The target was a DUF2787 domain-containing protein from Escherichia. Its binding site spanned several strands, their adjoining loops and one face of a helix.

Target sequence: MLDIYPSLSLILRYIYCLVFQGASSLNVVDVNPPLRNHHSAITINFRDKSYSPEKGGYHPVEIRLINSGDTWYFDYVTDFGYVGVVYPELEKTLDFSWTDGYAWAAFAGDLPDADGIELYKLWQQNFVAYWITGVFTTSVCWE

Starting binder, a 68-residue minibinder with three helices and an arginine-rich tail: MSLEERIEQIRFEVFGVKNPEVALKVLKLFLRRARREGYRSPEEIFEWAERLKEDLARGRARRRRRRR

Modelled complex:
Amino acid sequence: MLDIYPSLSLILRYIYCLVFQGASSLNVVDVNPPLRNHHSAITINFRDKSYSPEKGGYHPVEIRLINSGDTWYFDYVTDFGYVGVVYPELEKTLDFSWTDGYAWAAFAGDLPDADGIELYKLWQQNFVAYWITGVFTTSVCWE
Amino acid sequence: MSLEERIEQIRFEVFGVKNPEVALKVLKLFLRRARREGYRSPEEIFEWAERLKEDLARGRARRRRRRR
């Protein structure tokens, strides 16, 4: 199993900023009690709208958290990139699953746990740095 | 084209210029996998990388729907 967690405060701060469907604010302190009782999962998508095969840009990212008991856990973190020269399409390029216990990267394949942990830490460090600069438009899907 | 130049092409094509540290790490893991699989020359490694790139680009069309 990957022993990797993004900072919980970062995810909660993100959730606070993303509950933007008409809400002017959401108290991050209330995420555990009221939101857990109403929802089993959240999927967060991060998109750089200018990302294209021709210009490059920041890869789309999808993060899913699941609720179990009083706690939210990471389900997966997936990074996507355009692949192909003639007909580029978005494909998974990195896939980290806590639920299924694997790390995978395009070309490298399934990774031993130690390599997966190291890659995730490096990826997360870069992702958080980009997120803070505001390059992503985000969307949230609650279940 | 040299091995290094071809490796940079794969890095650029898959990861772009925005994630250089991650792309380099993935590339190192790929080269280790290639050695483990018995590929020995730059030409063999590039041929395999191109095949993997084609498989990745056709992943949706070639996958049996979704991973289960």

All structures and effects on binding described here were computed predictions, not measurements.

In the starting model, binder residues Ile10, Val14, Phe30, Leu52 and Lys53 lay against Phe107 in a target loop. The binder's second helix ran along the target helix, meeting Leu119, Leu122 and Trp123 and forming salt bridges with Asp115 and Glu118. A script chose the substitutions, and each mutant was built from and compared with the best design so far.

The first mutant carried tyrosine in place of Phe15 and isoleucine in place of Leu29, and its predicted binding was weaker. Phe15, in the first helix, had contacted target Thr93 and made a backbone hydrogen bond to target His59, while Leu29, in the second, had rested on target Leu111 and Asp115. The mutant could not be placed reliably on the target. Either the added hydroxyl or the branching close to the backbone may have disturbed the fit.

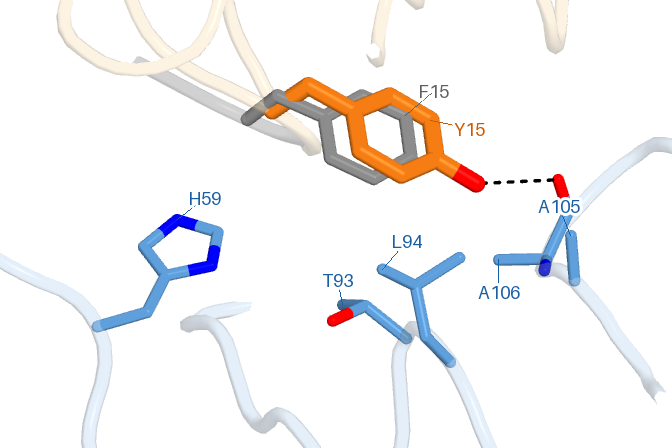
Tyrosine (orange) in place of binder Phe15 (gray), with target residues including His59, Thr93 and Leu94 in blue. The close-ups each come from a single predicted structure, whose polar contacts are dashed; only those that persist from model to model count as bonds in the text.

Lysine in place of Arg67 left predicted binding essentially unchanged. This tail arginine had lain against the similarly charged target Lys92. The new lysine made no lasting contact, but binder Arg66 now approached Lys92, so the repulsion may simply have moved along the tail. The starting design was retained.

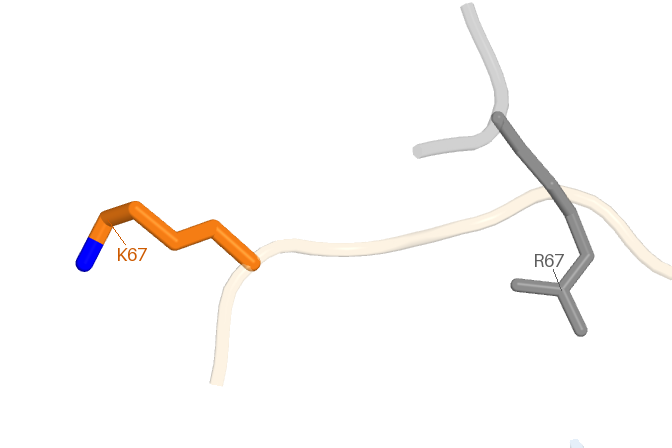
Lysine in place of binder Arg67, with the earlier binder superimposed on the new pose and no target residue near enough to show.

Leucine in place of Phe15, together with tyrosine in place of Lys53, was expected to enhance affinity. In the third helix, Tyr53 kept the lysine's contact with target Phe107, reached target Val83 and Gly84, and hydrogen-bonded to the Gly84 backbone. Leu15 gave up the contacts with target His59 and Thr93. The broader reach of the tyrosine offered a plausible explanation, although neither substitution was tested alone. Both were carried forward.

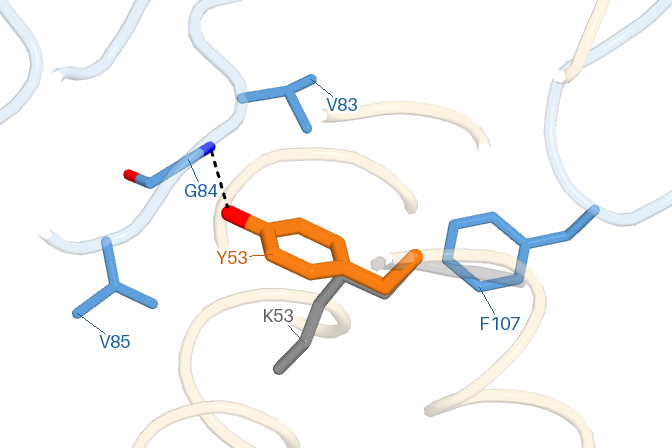
Tyrosine in place of binder Lys53, beside target Val83, Gly84, Val85 and Phe107.

Alanine in place of Phe30 was predicted to be severely damaging and was discarded. The ring had projected from the second helix onto target Phe107, and without it no dependable binding arrangement emerged. A methyl group probably left a gap in the hydrophobic cluster around that target side chain.

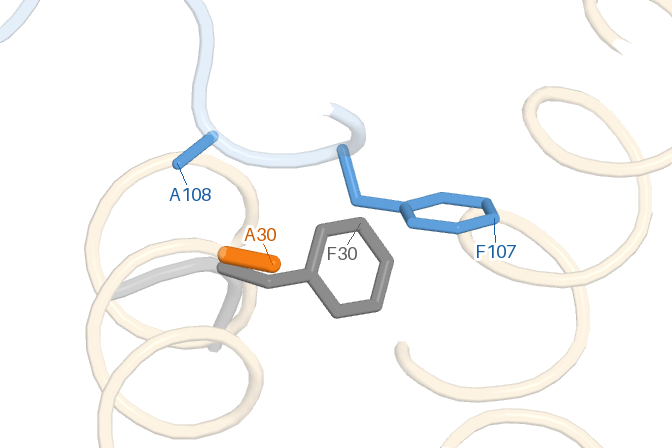
Alanine in place of binder Phe30, near target Phe107 and Ala108.

With glutamate in place of Ala57, the mutant ranked worse and was set aside. This third-helix alanine had only grazed target Val83, Gly84 and Glu91. The mutant's position on the target was uncertain, but a longer, acidic side chain could have been crowded there or repelled by Glu91.

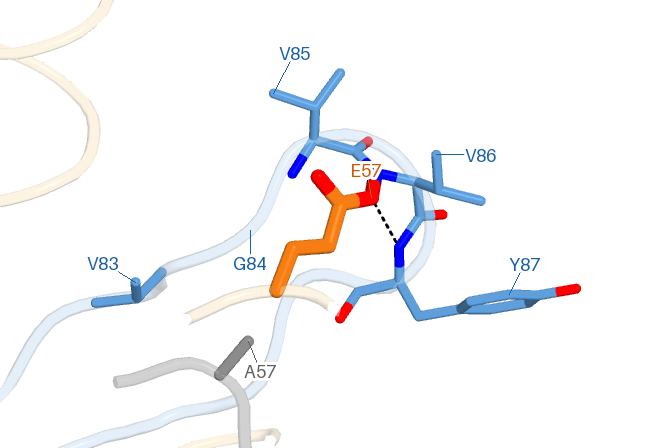
Glutamate in place of binder Ala57, alongside the target segment from Val83 to Tyr87.

Leucine in place of Phe30 was expected to reduce affinity sharply. As with alanine, the model gave no trustworthy complex. Hydrophobicity alone therefore seemed insufficient, and the contact with target Phe107, or the binder's own core, probably depended on the size and flat shape of the ring. Phe30 was kept.

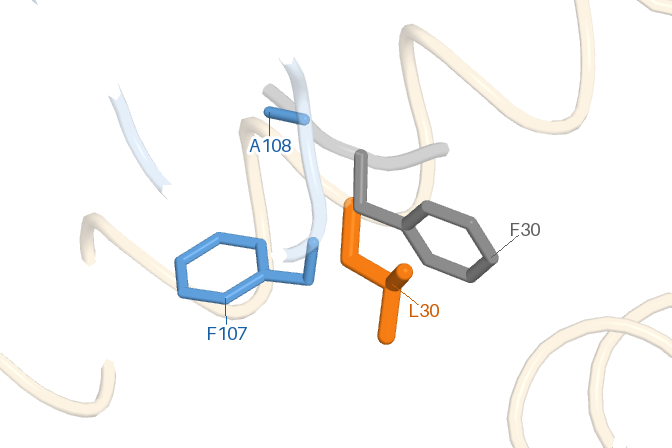
Leucine in place of binder Phe30, near target Phe107 and Ala108.

Phenylalanine in place of Arg11 made predicted binding much stronger. The arginine, in the first helix, had no consistent partner on the target, whereas the new ring settled against Phe107. Binder Val14 and Ala57 also gained contact with target Val83, while binder Ala49 drew away from Phe107. A large nonpolar side chain probably enclosed the target's ring more fully than a charged one could. This mutant became the best design so far.

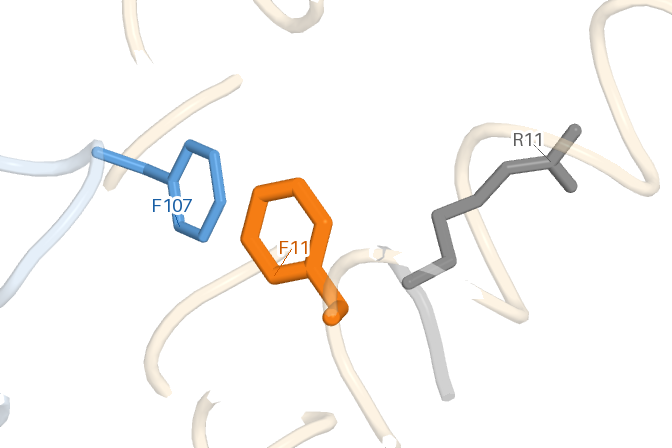
Phenylalanine in place of binder Arg11, with target Phe107.

The next mutant combined serine in place of Arg62 with aspartate in place of Arg66, and the modelled interface improved. Arg62 had formed a salt bridge with target Asp110. Ser62 instead lay against target Lys92 and Trp104, and the neighbouring binder Ala61 gained a backbone hydrogen bond to Trp104. Position 66, previously free of the target, only brushed its Asp100. A less bulky, less positive tail may have fitted better against the strands near Lys92, but the separate contributions were unresolved. Both substitutions were retained.

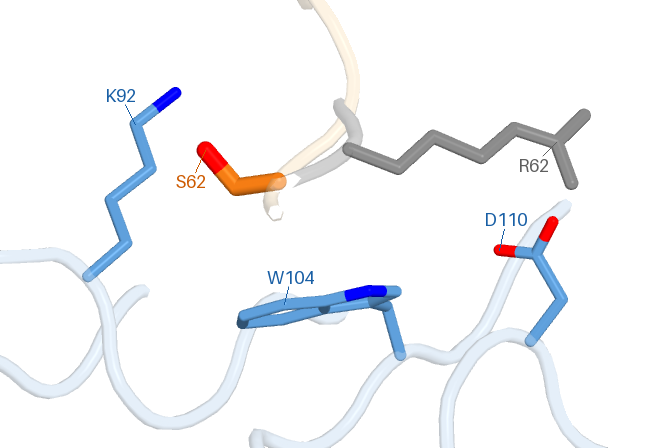
Serine in place of binder Arg62, among target Lys92, Trp104 and Asp110.

Phenylalanine in place of Val14, paired with arginine in place of Ser62, ranked far worse. Val14 had contacted target Val83 and Phe107 from the first helix, but the larger ring merely skimmed target His59, Tyr82 and Thr93. Arg62 made a backbone hydrogen bond to target Trp104 while binder Ala61 lost its own, and binder Leu15 shifted from target Leu94 to Thr93. Poor accommodation of the ring, rearrangement of the tail or both could have been responsible. Neither substitution was kept.

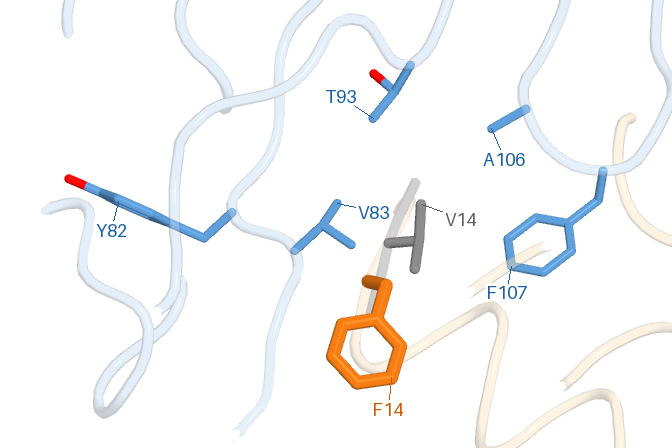
Phenylalanine in place of binder Val14, with target Tyr82, Val83, Thr93 and Phe107.

Leucine in place of Tyr53 was predicted to be advantageous and was carried forward. The leucine still touched target Phe107 but lost the tyrosine's contacts with target Val83 and Gly84, including the hydrogen bond. The contacts thus did not explain the gain, although leucine's greater preference for helices may have helped. The hydrogen bond that had seemed useful earlier was apparently dispensable.

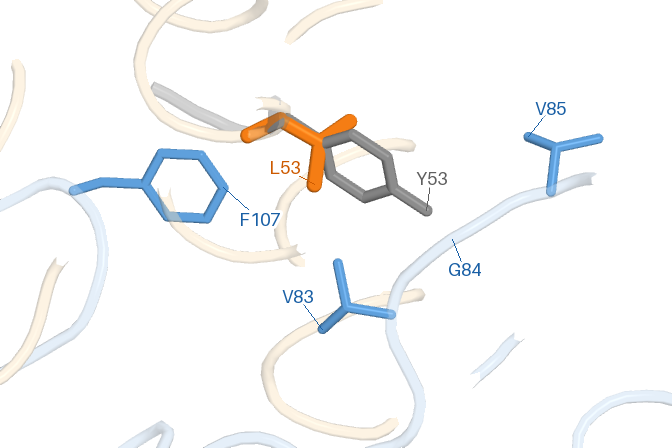
Leucine in place of binder Tyr53, beside target Val83, Gly84, Val85 and Phe107.

With asparagine in place of Leu15, the modelled interface deteriorated greatly. In the best design so far, Leu15 rested on target Leu94, whereas the asparagine made only glancing contact with target His59 and Thr93. Binder Arg68 also lost contact with target Tyr76. A polar amide was probably a poor partner for Leu94 and may have destabilized the first helix, so leucine stayed.

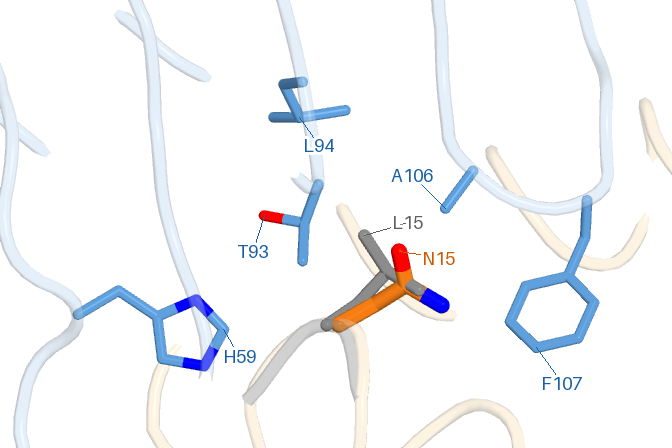
Asparagine in place of binder Leu15, with nearby target residues including His59, Thr93 and Leu94.

Valine in place of Leu52 gave weaker predicted binding and was not adopted. Both side chains reached target Phe107 from the third helix, and binder Arg63 gained packing against target Asp110, so the contacts offered no clear cause. The shorter, beta-branched valine may have filled the space less well or suited the helix less.

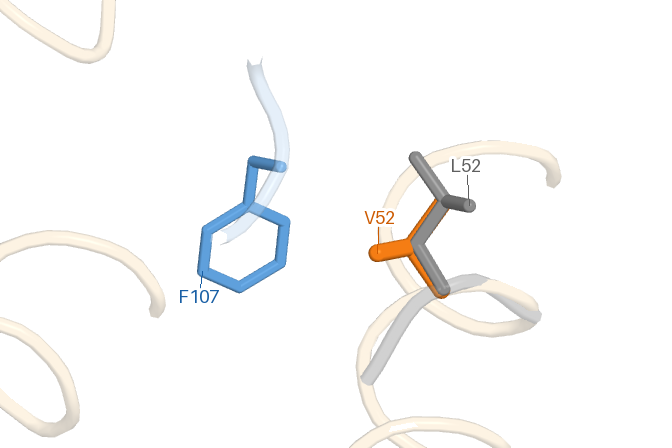
Valine in place of binder Leu52, with target Phe107.

Arginine in place of Phe11 and valine in place of Ala49 were together expected to reduce affinity greatly. Phe11 had lain against target Phe107, which Ala49 in the third helix scarcely reached, and the mutant had no reliably modelled position. The earlier comparison of arginine and phenylalanine at position 11 suggested that this reversal could account for much of the loss, leaving the effect of valine unknown. The pair was dropped.

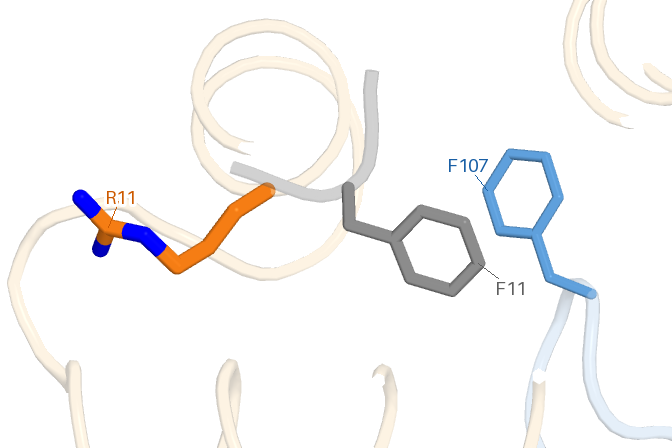
Arginine in place of binder Phe11, with target Phe107.

For the mutant with phenylalanine in place of Val14 and leucine in place of Ala49, predicted binding was far weaker. Phe14 kept the valine's contact with target Phe107 and added target Val83, Thr93 and a backbone hydrogen bond to His59. Binder Leu49 and Leu56 also pressed against Phe107. However, binder Ile10, Leu15 and Leu56 lost their respective contacts with target Phe107, Leu94 and Ala106. The added bulk appeared to displace existing packing, and neither substitution was retained.

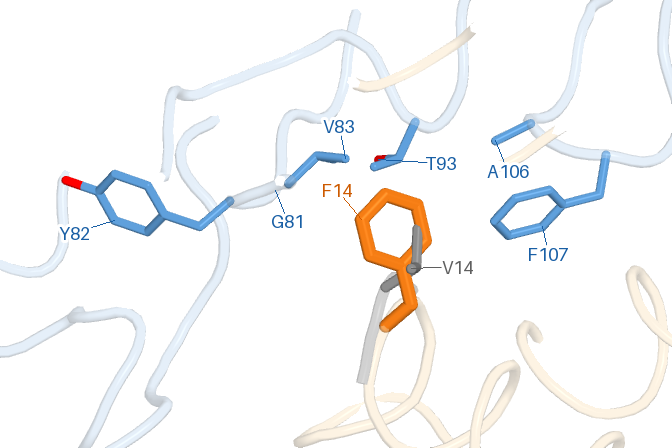
Phenylalanine in place of binder Val14, amid target residues including Val83, Thr93, Ala106 and Phe107.

Methionine in place of Phe11 was predicted to be tolerated, with little overall change. Methionine preserved the contact with target Phe107, although binder Glu21 and Val26 no longer touched target Leu122 and Ala105, respectively. Position 11 thus seemed to need a sizeable nonpolar side chain, though not necessarily a ring. Phe11 remained in the best design so far.

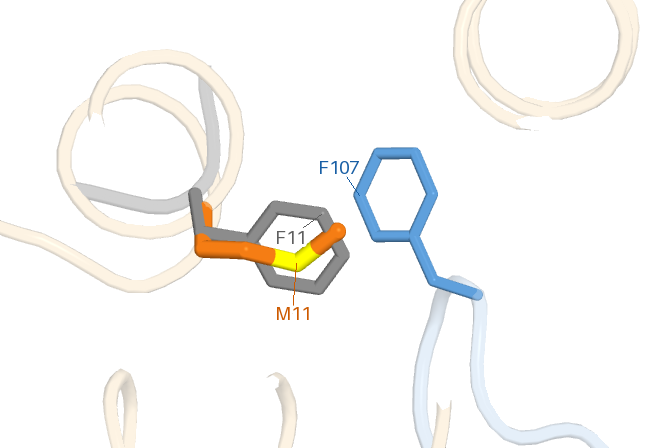
Methionine in place of binder Phe11, with target Phe107.

Alanine in place of Phe11, combined with glutamate in place of Lys18, was predicted to be highly damaging. Lys18, in the loop after the first helix, had lain along target Gly57 and Tyr58 and made a backbone hydrogen bond to target Tyr130. No convincing complex was obtained for the mutant, which was discarded. Alanine probably left target Phe107 less covered, but this could not be separated from the charge reversal.

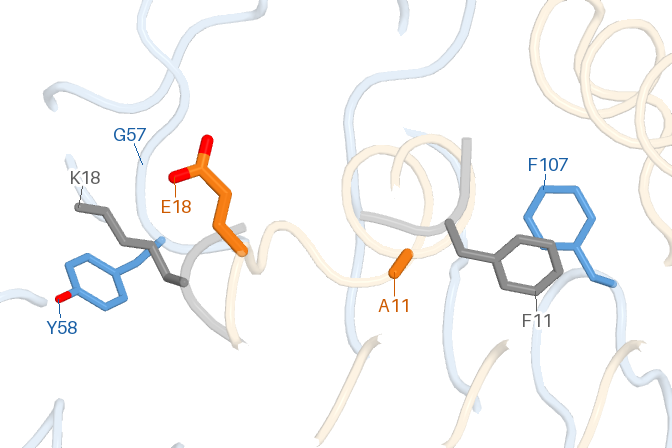
Alanine in place of binder Phe11 and glutamate in place of Lys18, superimposed on the earlier pose, with target Gly57, Tyr58 and Phe107.

The mutant with alanine in place of Val14 and valine in place of Leu53 ranked much worse and was not kept. Both smaller side chains still touched target Phe107, and binder Asn19 gained a hydrogen bond to target Tyr130. Yet binder Ile10, Leu15 and Ser62 parted from target Phe107, Leu94 and Lys92, respectively. Trimming both positions may have loosened the fit across the interface.

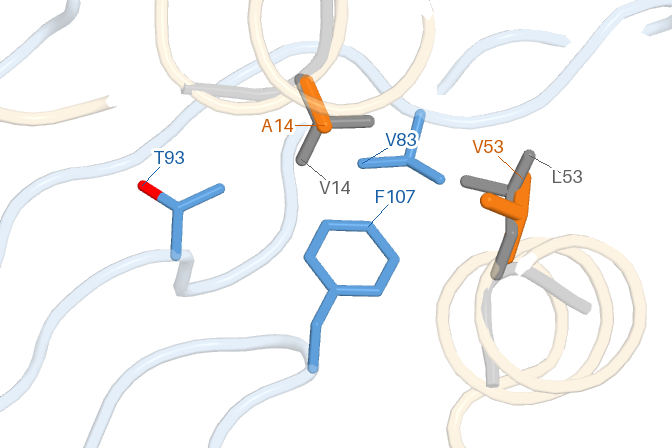
Alanine in place of binder Val14 and valine in place of Leu53, with target Val83, Thr93 and Phe107.

The best design overall carried phenylalanine in place of Arg11, leucine in place of both Phe15 and Lys53, serine in place of Arg62 and aspartate in place of Arg66. It ranked far better than the starting design, and its interface was modelled with confidence.

Final sequence: MSLEERIEQIFFEVLGVKNPEVALKVLKLFLRRARREGYRSPEEIFEWAERLLEDLARGRASRRRDRR

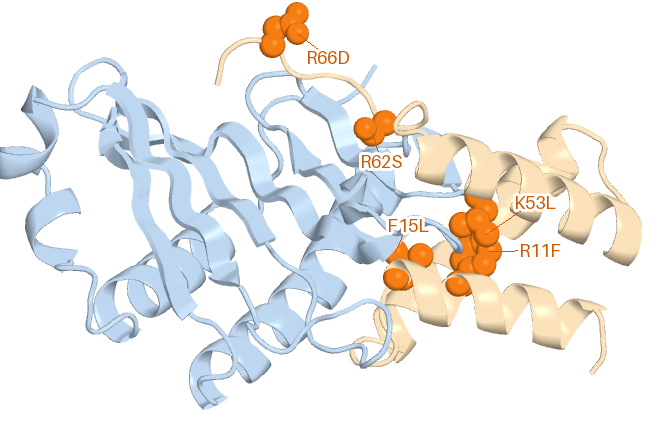
The whole final complex, with the target in pale blue, the binder in pale orange and side chains that differ from the start as orange spheres.

The predictions favored, above all, a closely fitted hydrophobic pocket around target Phe107, built from binder positions 10, 11, 14, 30, 52 and 53. Beside Ile10, the preferred residues were phenylalanine or methionine at 11, phenylalanine at 30, and leucine at 52 and 53. Valine at 14 and alanine at 49 were never bettered, although their alternatives were tested only in pairs. At the rim, the models preferred leucine at 15, against target Leu94, and alanine at 57, beside target Val83.

Beyond the pocket, the favored design kept Lys18 against target Tyr58, nonpolar side chains at 22, 26 and 29 along the target helix, and salt bridges from binder Lys25 and Arg32 to target Glu118 and Asp115, though none of these positions was varied alone. Its tail combined Ser62 and Asp66 with arginines at 63, 65 and 68 that paired with target aspartates. The predictions argued against shrinking or overfilling the pocket lining, and against arginine at 11, asparagine at 15 or glutamate at 57, where nonpolar side chains better suited the target.